Engineer: Which surface of riboflavin synthase does this nanobody cover?

The target sequence is: MFTGIVQGVATIDNLVVEPGLSSFTIRFPDDQIQDVSIGASVAINGTCLTVTRQEGNRLFFDAMQETLRATTLGDLKTGDRVNFERAARIGDEIGGHLLSGHIHTTADIVSIDRPENNCTLEFEVPESWARYLFPKGYIAINGCSLTIGEVRENRFNVYLIPETLRATTFGDVSVGDRVNIEVDSQTQTIVDTLARMGYDRPAS

The starting nanobody is: QVQLVETGGGLVQPGGSLRLSCTASGFTGIIMVMTWYRQAPGKQRELVAVIIPSLDLTNYTDSVRGRFTISRDNTKNMVYLQMNSLKPEDTAVYYCNVDFGDSWGQGTQVTVSS

Backbone model:
């Protein structure tokens, strides 16, 4: 269980590719993982992975073929920076919204606008996922819980404040970058229920 | 905790009209979907009408299409069901709902008798 409050940015130190499996060595800020254990869950750019080994401030993870195909994890290389969030514990405050850490799709950054002290990112999702985009609804982008601004067809924007830009990889993105998307589970349930009932189309 | 209050029911002759109202309170965030259901005695609750405000979309079950109109007041947390050309088979307790949630009001009784 995750909340979409990114705890920091980590770096890919090493990547070993095997048939159907990639093994990541990820370097974390020293003060963020001192009490982590083998088998703990960590979201990496919003993707829930399981810690297989620890060496100091480095955690090791395995990603199976389906995860590599379905997320941006298959694009990672040594030196890349990623958002991370450790799994929520019983009694933790929930600052964002409830997230599973299972990525539904990916999106492309199609525009970046940086007016003074602000940043607006626009994303394009596959058309089949557009029905889950609601103005003022939640979305998780690379594991960061954000509020959707405007929606037009299969595109949406978000408005980022300086704290979010400092605390996440979003301060360093470029047009054309691909990001992981987890749609809001409540929104998905509502939309899928309407579709099953045949009420997702205009009345004539 | 979401609270729903339905009003506007009553006794009406076949061919008559009623306007139902629903007030929703106690929710956090935005309401994405508003719905009307009805339940006749001994029957299961059935969906009657749906409105999705952000999509400007309305839809209806076939038995009421063209006779009932769902709408909302954008300045208030209210949803309406305008029921025209009422038939005896429309007799039921009518309930509103938000976001397909588990909270229900007491409903409002509509009785259409010849």
């Amino acid at each position: 269980m995750f909340t979409g409050i990114v705890q920091g940015v980590a770096t890919i130190d090493n990547l070993v590719v095997e048939p159907g499996l990639s093994s990541f060595t990820i370097r974390f800020p020293d003060d963020q993982i001192q009490d982590v254990s083998i088998g703990a869950s960590v979201a990496i750019n919003g993707t829930c992975l399981t810690v297989t080994r620890q060496e100091g401030n480095r955690l090791f993870f395995d990603a199976m073929q389906e995860t590599l195909r379905a997320t941006t994890l298959g694009d990672l290389k040594t030196g890349d920076r990623v958002n991370f969030e450790r799994a929520a514990r019983i009694g933790d405050e929930i600052g964002g919204h409830l997230l599973s850490g299972h990525i539904h799709t990916t999106a492309d950054i199609v525009s970046i606008d940086r007016p003074e002290n602000n940043c607006t990112l626009e994303f394009e999702v596959p058309e089949s996922w557009a029905r889950y985009l609601f103005p003022k609804g939640y979305i998780a982008i690379n594991g960061c819980s954000l509020t959707i601004g405007e929606v037009r067809e299969n595109r949406f924007n978000v408005y980022l404040i300086p704290e979010t830009l400092r605390a996440t990889t979003f301060g360093d993105v470029s047009v054309g970058d691909r990001v992981n998307i987890e749609v809001d589970s409540q929104t998905q349930t509502i939309v899928d229920t309407l579709a099953r009932m045949g009420y997702d189309r205009p009345a004539s | 905790q979401v609270q729903l209050v339905e009003t506007g029911g009553g006794l009406v002759q076949p061919g008559g009209s009623l306007r139902l109202s629903c007030t929703a309170s106690g929710f956090t965030g935005i309401i994405m979907v508003m719905t009307w259901y009805r339940q006749a005695p001994g029957k299961q609750r059935e969906l009657v009408a749906v409105i999705i405000p952000s999509l400007d979309l309305t839809n209806y079950t076939d038995s009421v299409r063209g006779r009932f109109t769902i709408s909302r007041d954008n300045t208030k947390n209210m949803v309406y069901l305008q029921m025209n050309s009422l038939k005896p088979e429309d007799t039921a307790v009518y309930y509103c709902n938000v976001d397909f949630g588990d909270s229900w009001g007491q409903g409002t009784q509509v009785t259409v008798s010849s």

Analyst: It covers a largely hydrophobic surface: the target's helix face bearing T187, I190, T193, L194 and M197, a patch around F134 and K136, and the loop containing Y199 and R201. Numbering is sequential along each chain, with no antibody scheme. Every structure and effect described here is computed, not measured.

Engineer: The first candidate makes two replacements in the binder, M32->L in CDR1 and L57->R in CDR2. What happens?

Analyst: Together they are predicted to stabilize the complex, making this candidate the incumbent. L32 lies against the target's F134, T187 and I190, as methionine does. R57 keeps leucine's contact with target R201, adds P202 and hydrogen-bonds to the D200 backbone. Binder S54 also gains contact with F134. Neither replacement can be credited alone.

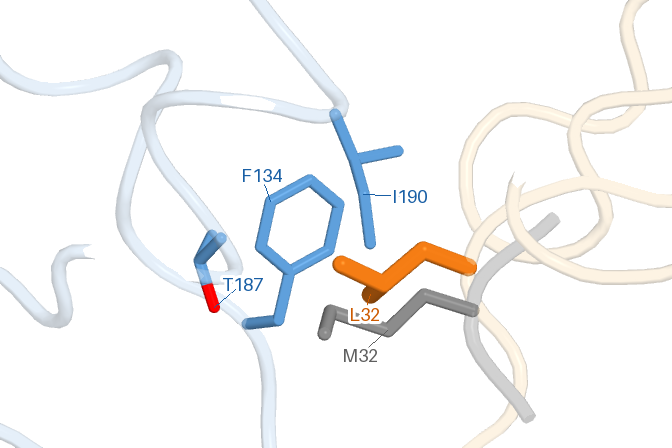
M32->L beside target F134, T187 and I190, with the old side chain gray, the new one orange and target residues blue. Throughout, dashed lines are the polar contacts of just the one model drawn; some don't hold up in repeat predictions, and the text doesn't count them.

Engineer: What about I52->P in CDR2?

Analyst: Predicted stability is essentially unchanged, so the incumbent stays. Isoleucine rests on target L194, whereas proline only grazes L194 and Y199. Contact with target F134 passes from binder S54 to P53, suggesting that the loop adjusts at little cost.

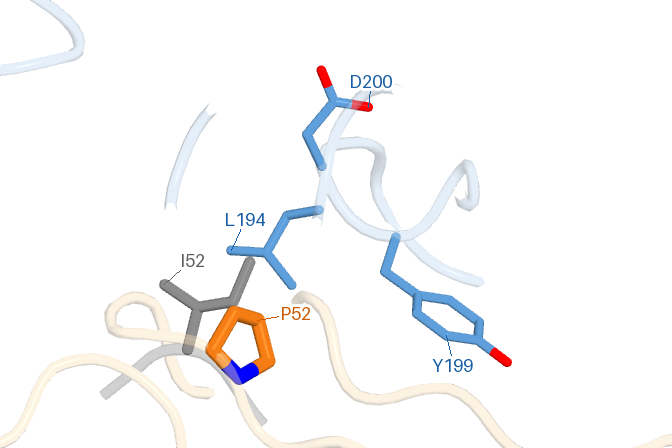
I52->P with target L194, Y199 and D200.

Engineer: And R57->L together with F100->R in CDR3?

Analyst: That pair is predicted to destabilize the complex severely and is dropped. No reliable binding arrangement emerges. In the incumbent, F100 covers the target's I190, T193, L194 and M197, probably a poor setting for a charge. Leucine also cannot make R57's side-chain hydrogen bond, so either replacement could contribute.

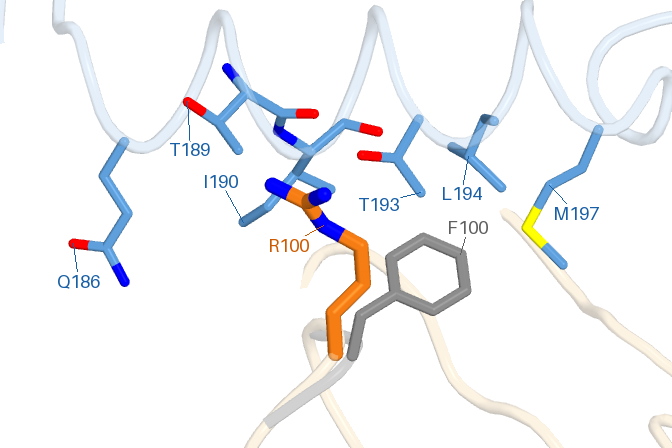
F100->R laid onto the earlier design's pose, near target I190, T193, L194 and M197.

Engineer: How does I52->V fare?

Analyst: It is predicted to leave the complex about as stable, and I52 stays. Valine is one carbon smaller but still reaches target L194, so a shorter branched side chain seems sufficient.

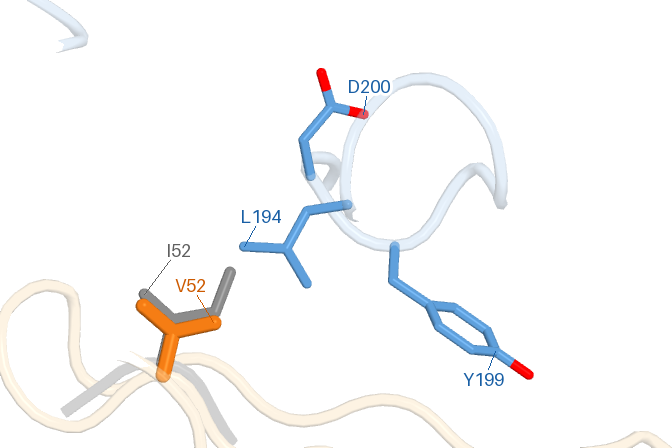
I52->V with target L194, Y199 and D200.

Engineer: Suppose CDR3 takes both D99->R and F100->L.

Analyst: The predicted effect is neutral, and neither is kept. Aspartate sits against target I190, while arginine only brushes it and Q186. Leucine retains phenylalanine's contacts with target I190, T193 and L194 but misses M197. In this pairing, at least, an aliphatic side chain can apparently stand in for the ring.

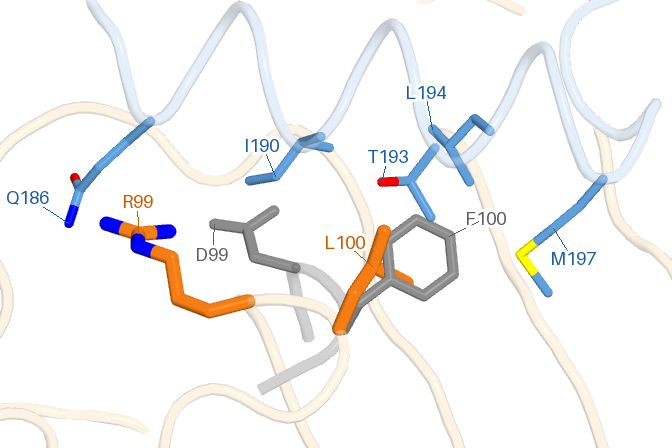
F100->L and D99->R with target Q186, I190, T193, L194 and M197.

Engineer: What does L32->Q do?

Analyst: Glutamine is predicted to destabilize the complex, so leucine remains. The candidate's placement is too uncertain to assign contacts. Leucine sits among the target's F134, T187 and I190, where a polar amide would probably give up water without finding enough hydrogen-bond partners.

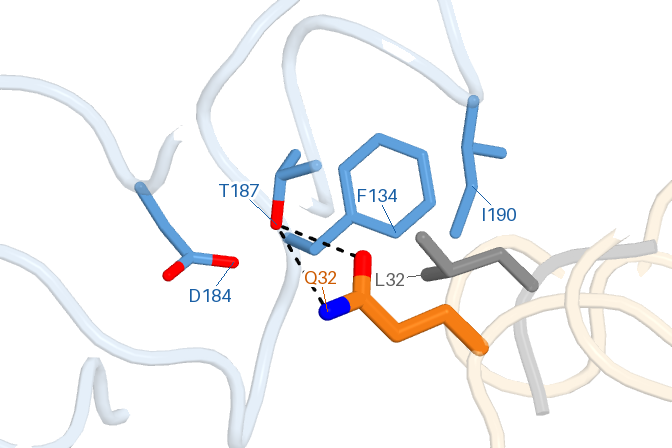
L32->Q with target F134, D184, T187 and I190.

Engineer: How about S54->V and R57->K, both in CDR2?

Analyst: The prediction is a less stable complex, and the incumbent holds. Valine touches target F134 just as serine does. Lysine only skims target D200, losing arginine's hydrogen bond and its contacts with R201 and P202. Positive charge alone may therefore be insufficient, though valine's share is unresolved.

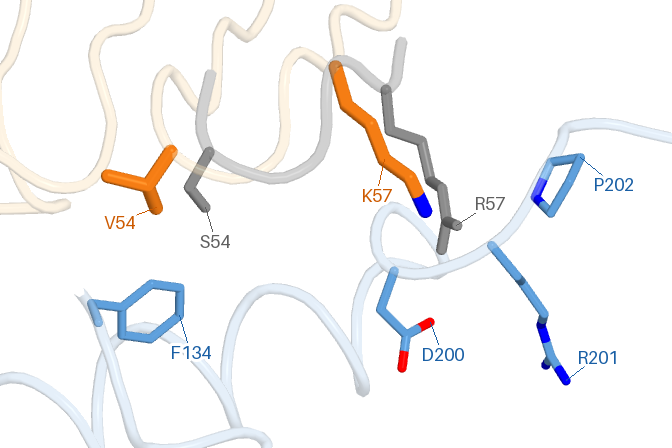
R57->K and S54->V with target F134, D200, R201 and P202.

Engineer: And R57->F alone?

Analyst: This replacement is predicted to destabilize the complex and is set aside. The ring lies along the target loop from Y199 to P202, but cannot donate arginine's hydrogen bond to the D200 backbone. The inference is that covering this loop does not make up for losing a polar interaction with it.

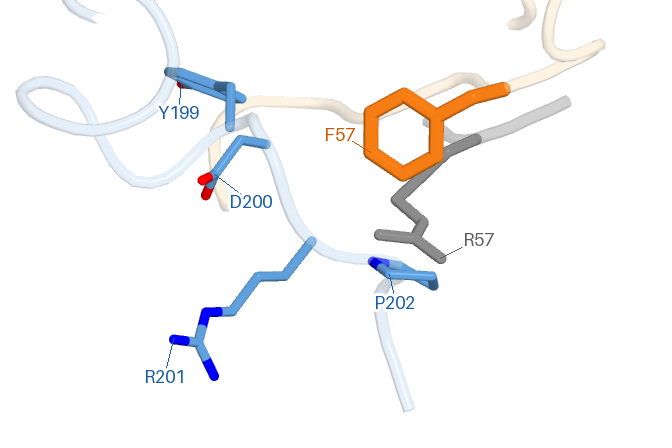
R57->F with target Y199, D200, R201 and P202.

Engineer: What comes of V50->I in CDR2?

Analyst: It is predicted to stabilize the complex and joins the incumbent. Both side chains meet target Y199, and the extra carbon may fit more snugly against the ring. Elsewhere, binder I30 gains target F134, while binder R57 moves its hydrogen bond from the backbone of D200 to that of R201 and leaves P202. The benefit may thus involve a wider adjustment.

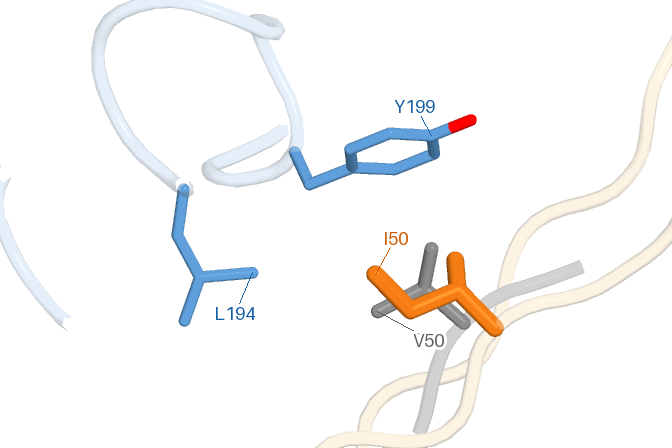
V50->I with target L194 and Y199.

Engineer: What about G101->L in CDR3?

Analyst: A more stable complex is predicted, so L101 is carried forward. Neither glycine nor leucine here touches the target consistently, although binder L55 gains contact with target Y199. Leucine might restrict the shape of CDR3, but the local contacts do not explain the result.

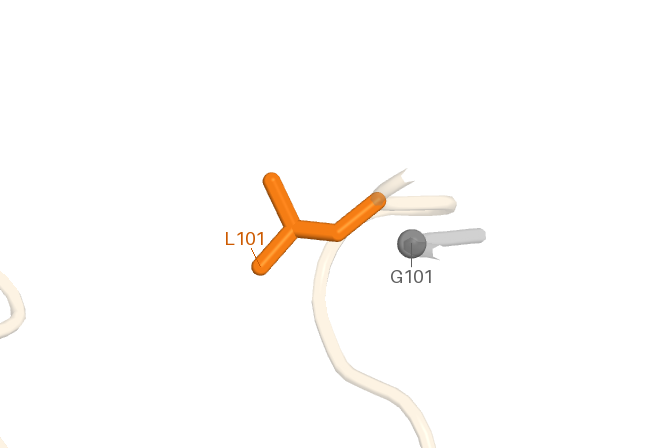
G101->L, with no target residue close enough to be drawn.

Engineer: How does CDR1 respond to I30->R with V33->I?

Analyst: The two are predicted to destabilize the complex greatly, and neither stays. In the incumbent, I30 lies against target F134 and K136, and V33 against L194. The candidate has no dependable placement. Arginine might be repelled by K136, or isoleucine might crowd the helix; the pair cannot distinguish these possibilities.

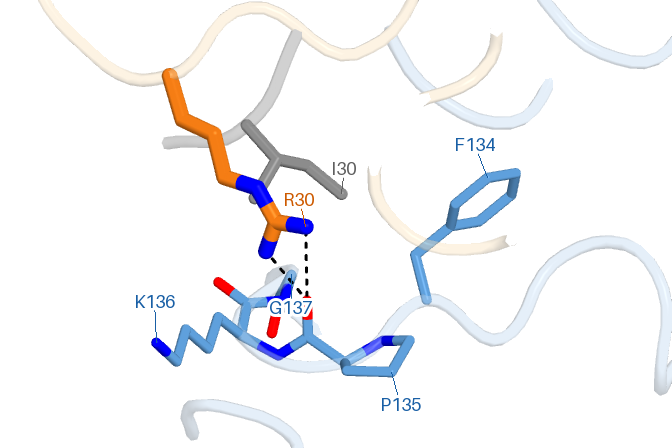
I30->R with target F134, P135, K136 and G137.

Engineer: And L32->P combined with D99->V?

Analyst: Strong destabilization is predicted, leaving the incumbent in place. The new contacts cannot be assigned with confidence. Proline could distort CDR1 where leucine meets target F134, T187 and I190, while valine changes the shape and polarity of another residue touching I190. Their separate effects are unknown.

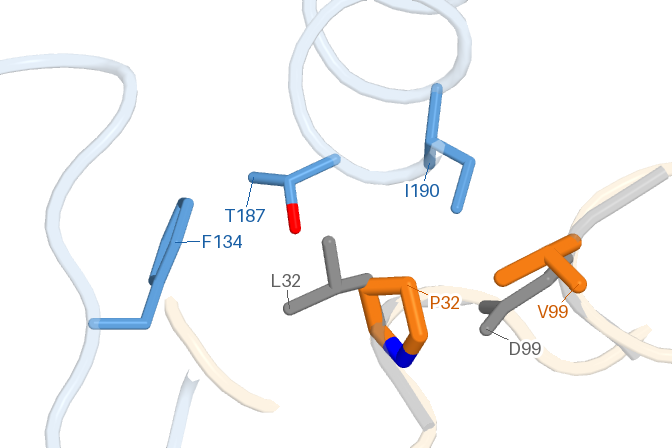
L32->P and D99->V laid onto the earlier design's pose, with target F134, T187 and I190.

Engineer: What if L32->Y accompanies R57->L?

Analyst: This candidate is predicted to destabilize the complex sharply and is discarded. How it would sit is unclear. Tyrosine may be too bulky for leucine's place between target F134 and the helix. Removing R57 also removes the side chain that touches target Y199 and A203 and hydrogen-bonds to the R201 backbone.

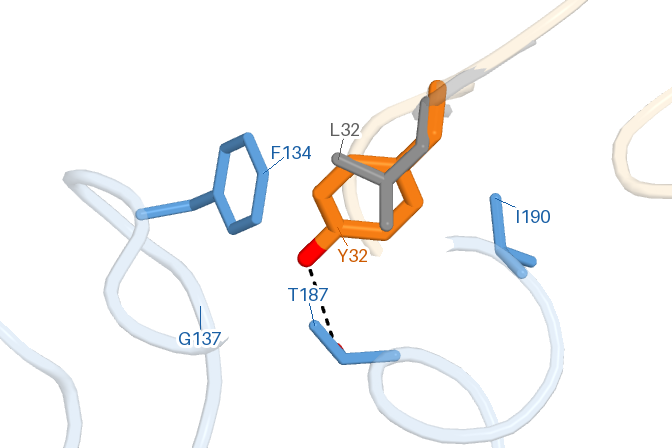
L32->Y with target F134, G137, T187 and I190.

Engineer: What is the effect of I52->G?

Analyst: Glycine is predicted to destabilize the complex, so I52 remains. Isoleucine's packing against target L194 and Y199 gives way to a hydrogen bond from glycine's backbone to Y199. Binder V33, I50 and P53 gain contacts, while S54 and L55 lose theirs. Since proline and valine are tolerated in an earlier incumbent, this position probably needs some nonpolar bulk or backbone restraint.

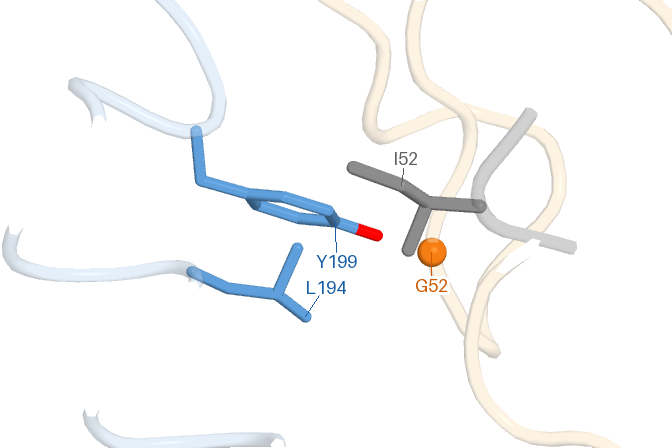
I52->G with target L194 and Y199.

Engineer: And L32->F by itself?

Analyst: A large loss of stability is predicted, and leucine is retained. No trustworthy arrangement shows what becomes of its contacts with target F134, T187 and I190. Phenylalanine is hydrophobic too, so the likely problem is shape: a broad, rigid ring may not fit where leucine or methionine does.

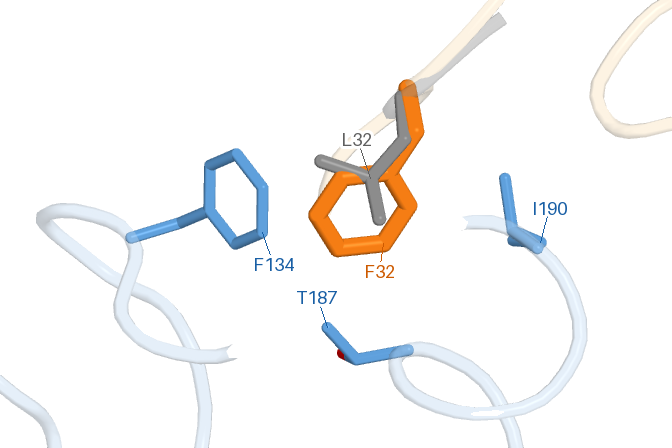
L32->F with target F134, T187 and I190.

Engineer: How does D99->N compare?

Analyst: Asparagine is predicted to stabilize the complex, and this candidate becomes the incumbent. Both residues rest against target I190, so the contacts alone give no explanation. Removing a charge beside a hydrophobic residue, while keeping nearly the same shape, plausibly lowers the cost of shedding water.

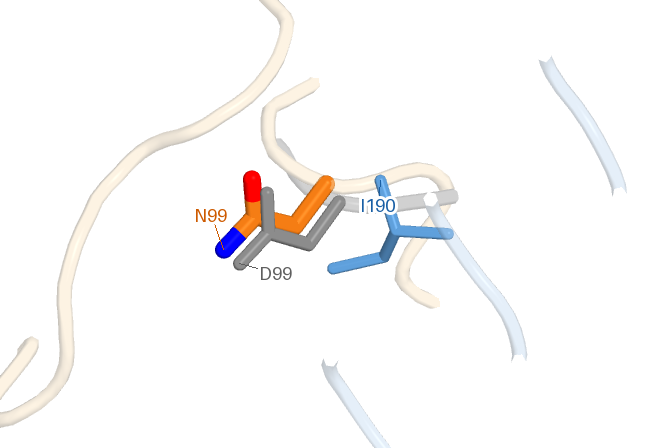
D99->N with target I190.

Engineer: Which design comes out best overall?

Analyst: The one carrying M32->L, V50->I, L57->R, D99->N and G101->L. Its complex is predicted to be far more stable than the starting one, and its interface is modelled with confidence.

Its sequence is: QVQLVETGGGLVQPGGSLRLSCTASGFTGIILVMTWYRQAPGKQRELVAIIIPSLDRTNYTDSVRGRFTISRDNTKNMVYLQMNSLKPEDTAVYYCNVNFLDSWGQGTQVTVSS

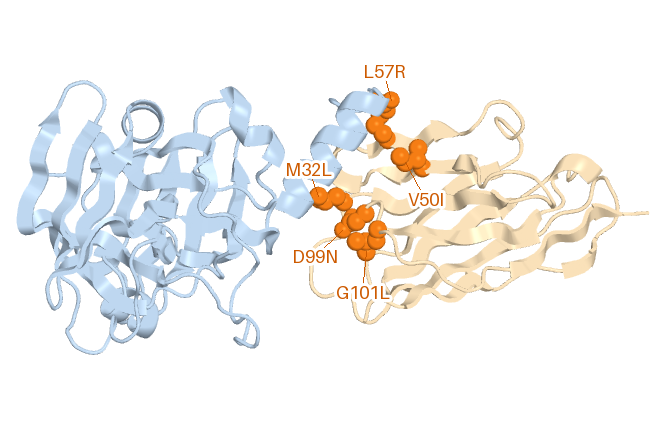
The whole final complex, with the target pale blue, the binder pale orange and side chains that differ from the start as orange spheres.

Engineer: So what does this target want from a binder?

Analyst: The predictions favor closely fitted hydrophobic side chains over the target's F134 patch and helix, supplied by binder I30, L32, V33 and F100. Position 32 looks especially selective, preferring a medium-sized aliphatic residue to glutamine or an aromatic ring. Around target Y199 and L194, they favor isoleucine at binder position 50 and some nonpolar bulk at 52, avoiding glycine.

Along the target's loop, they favor arginine at binder position 57, which both lies against it and hydrogen-bonds to its backbone. Binder L55 and N59 also engage Y199, though neither is varied. In CDR3, neutral asparagine is preferred to aspartate at 99, and leucine to glycine at 101, apparently indirectly. Arginine at 30 or 100 and proline at 32 look best avoided, with the caution that each appears only alongside another replacement.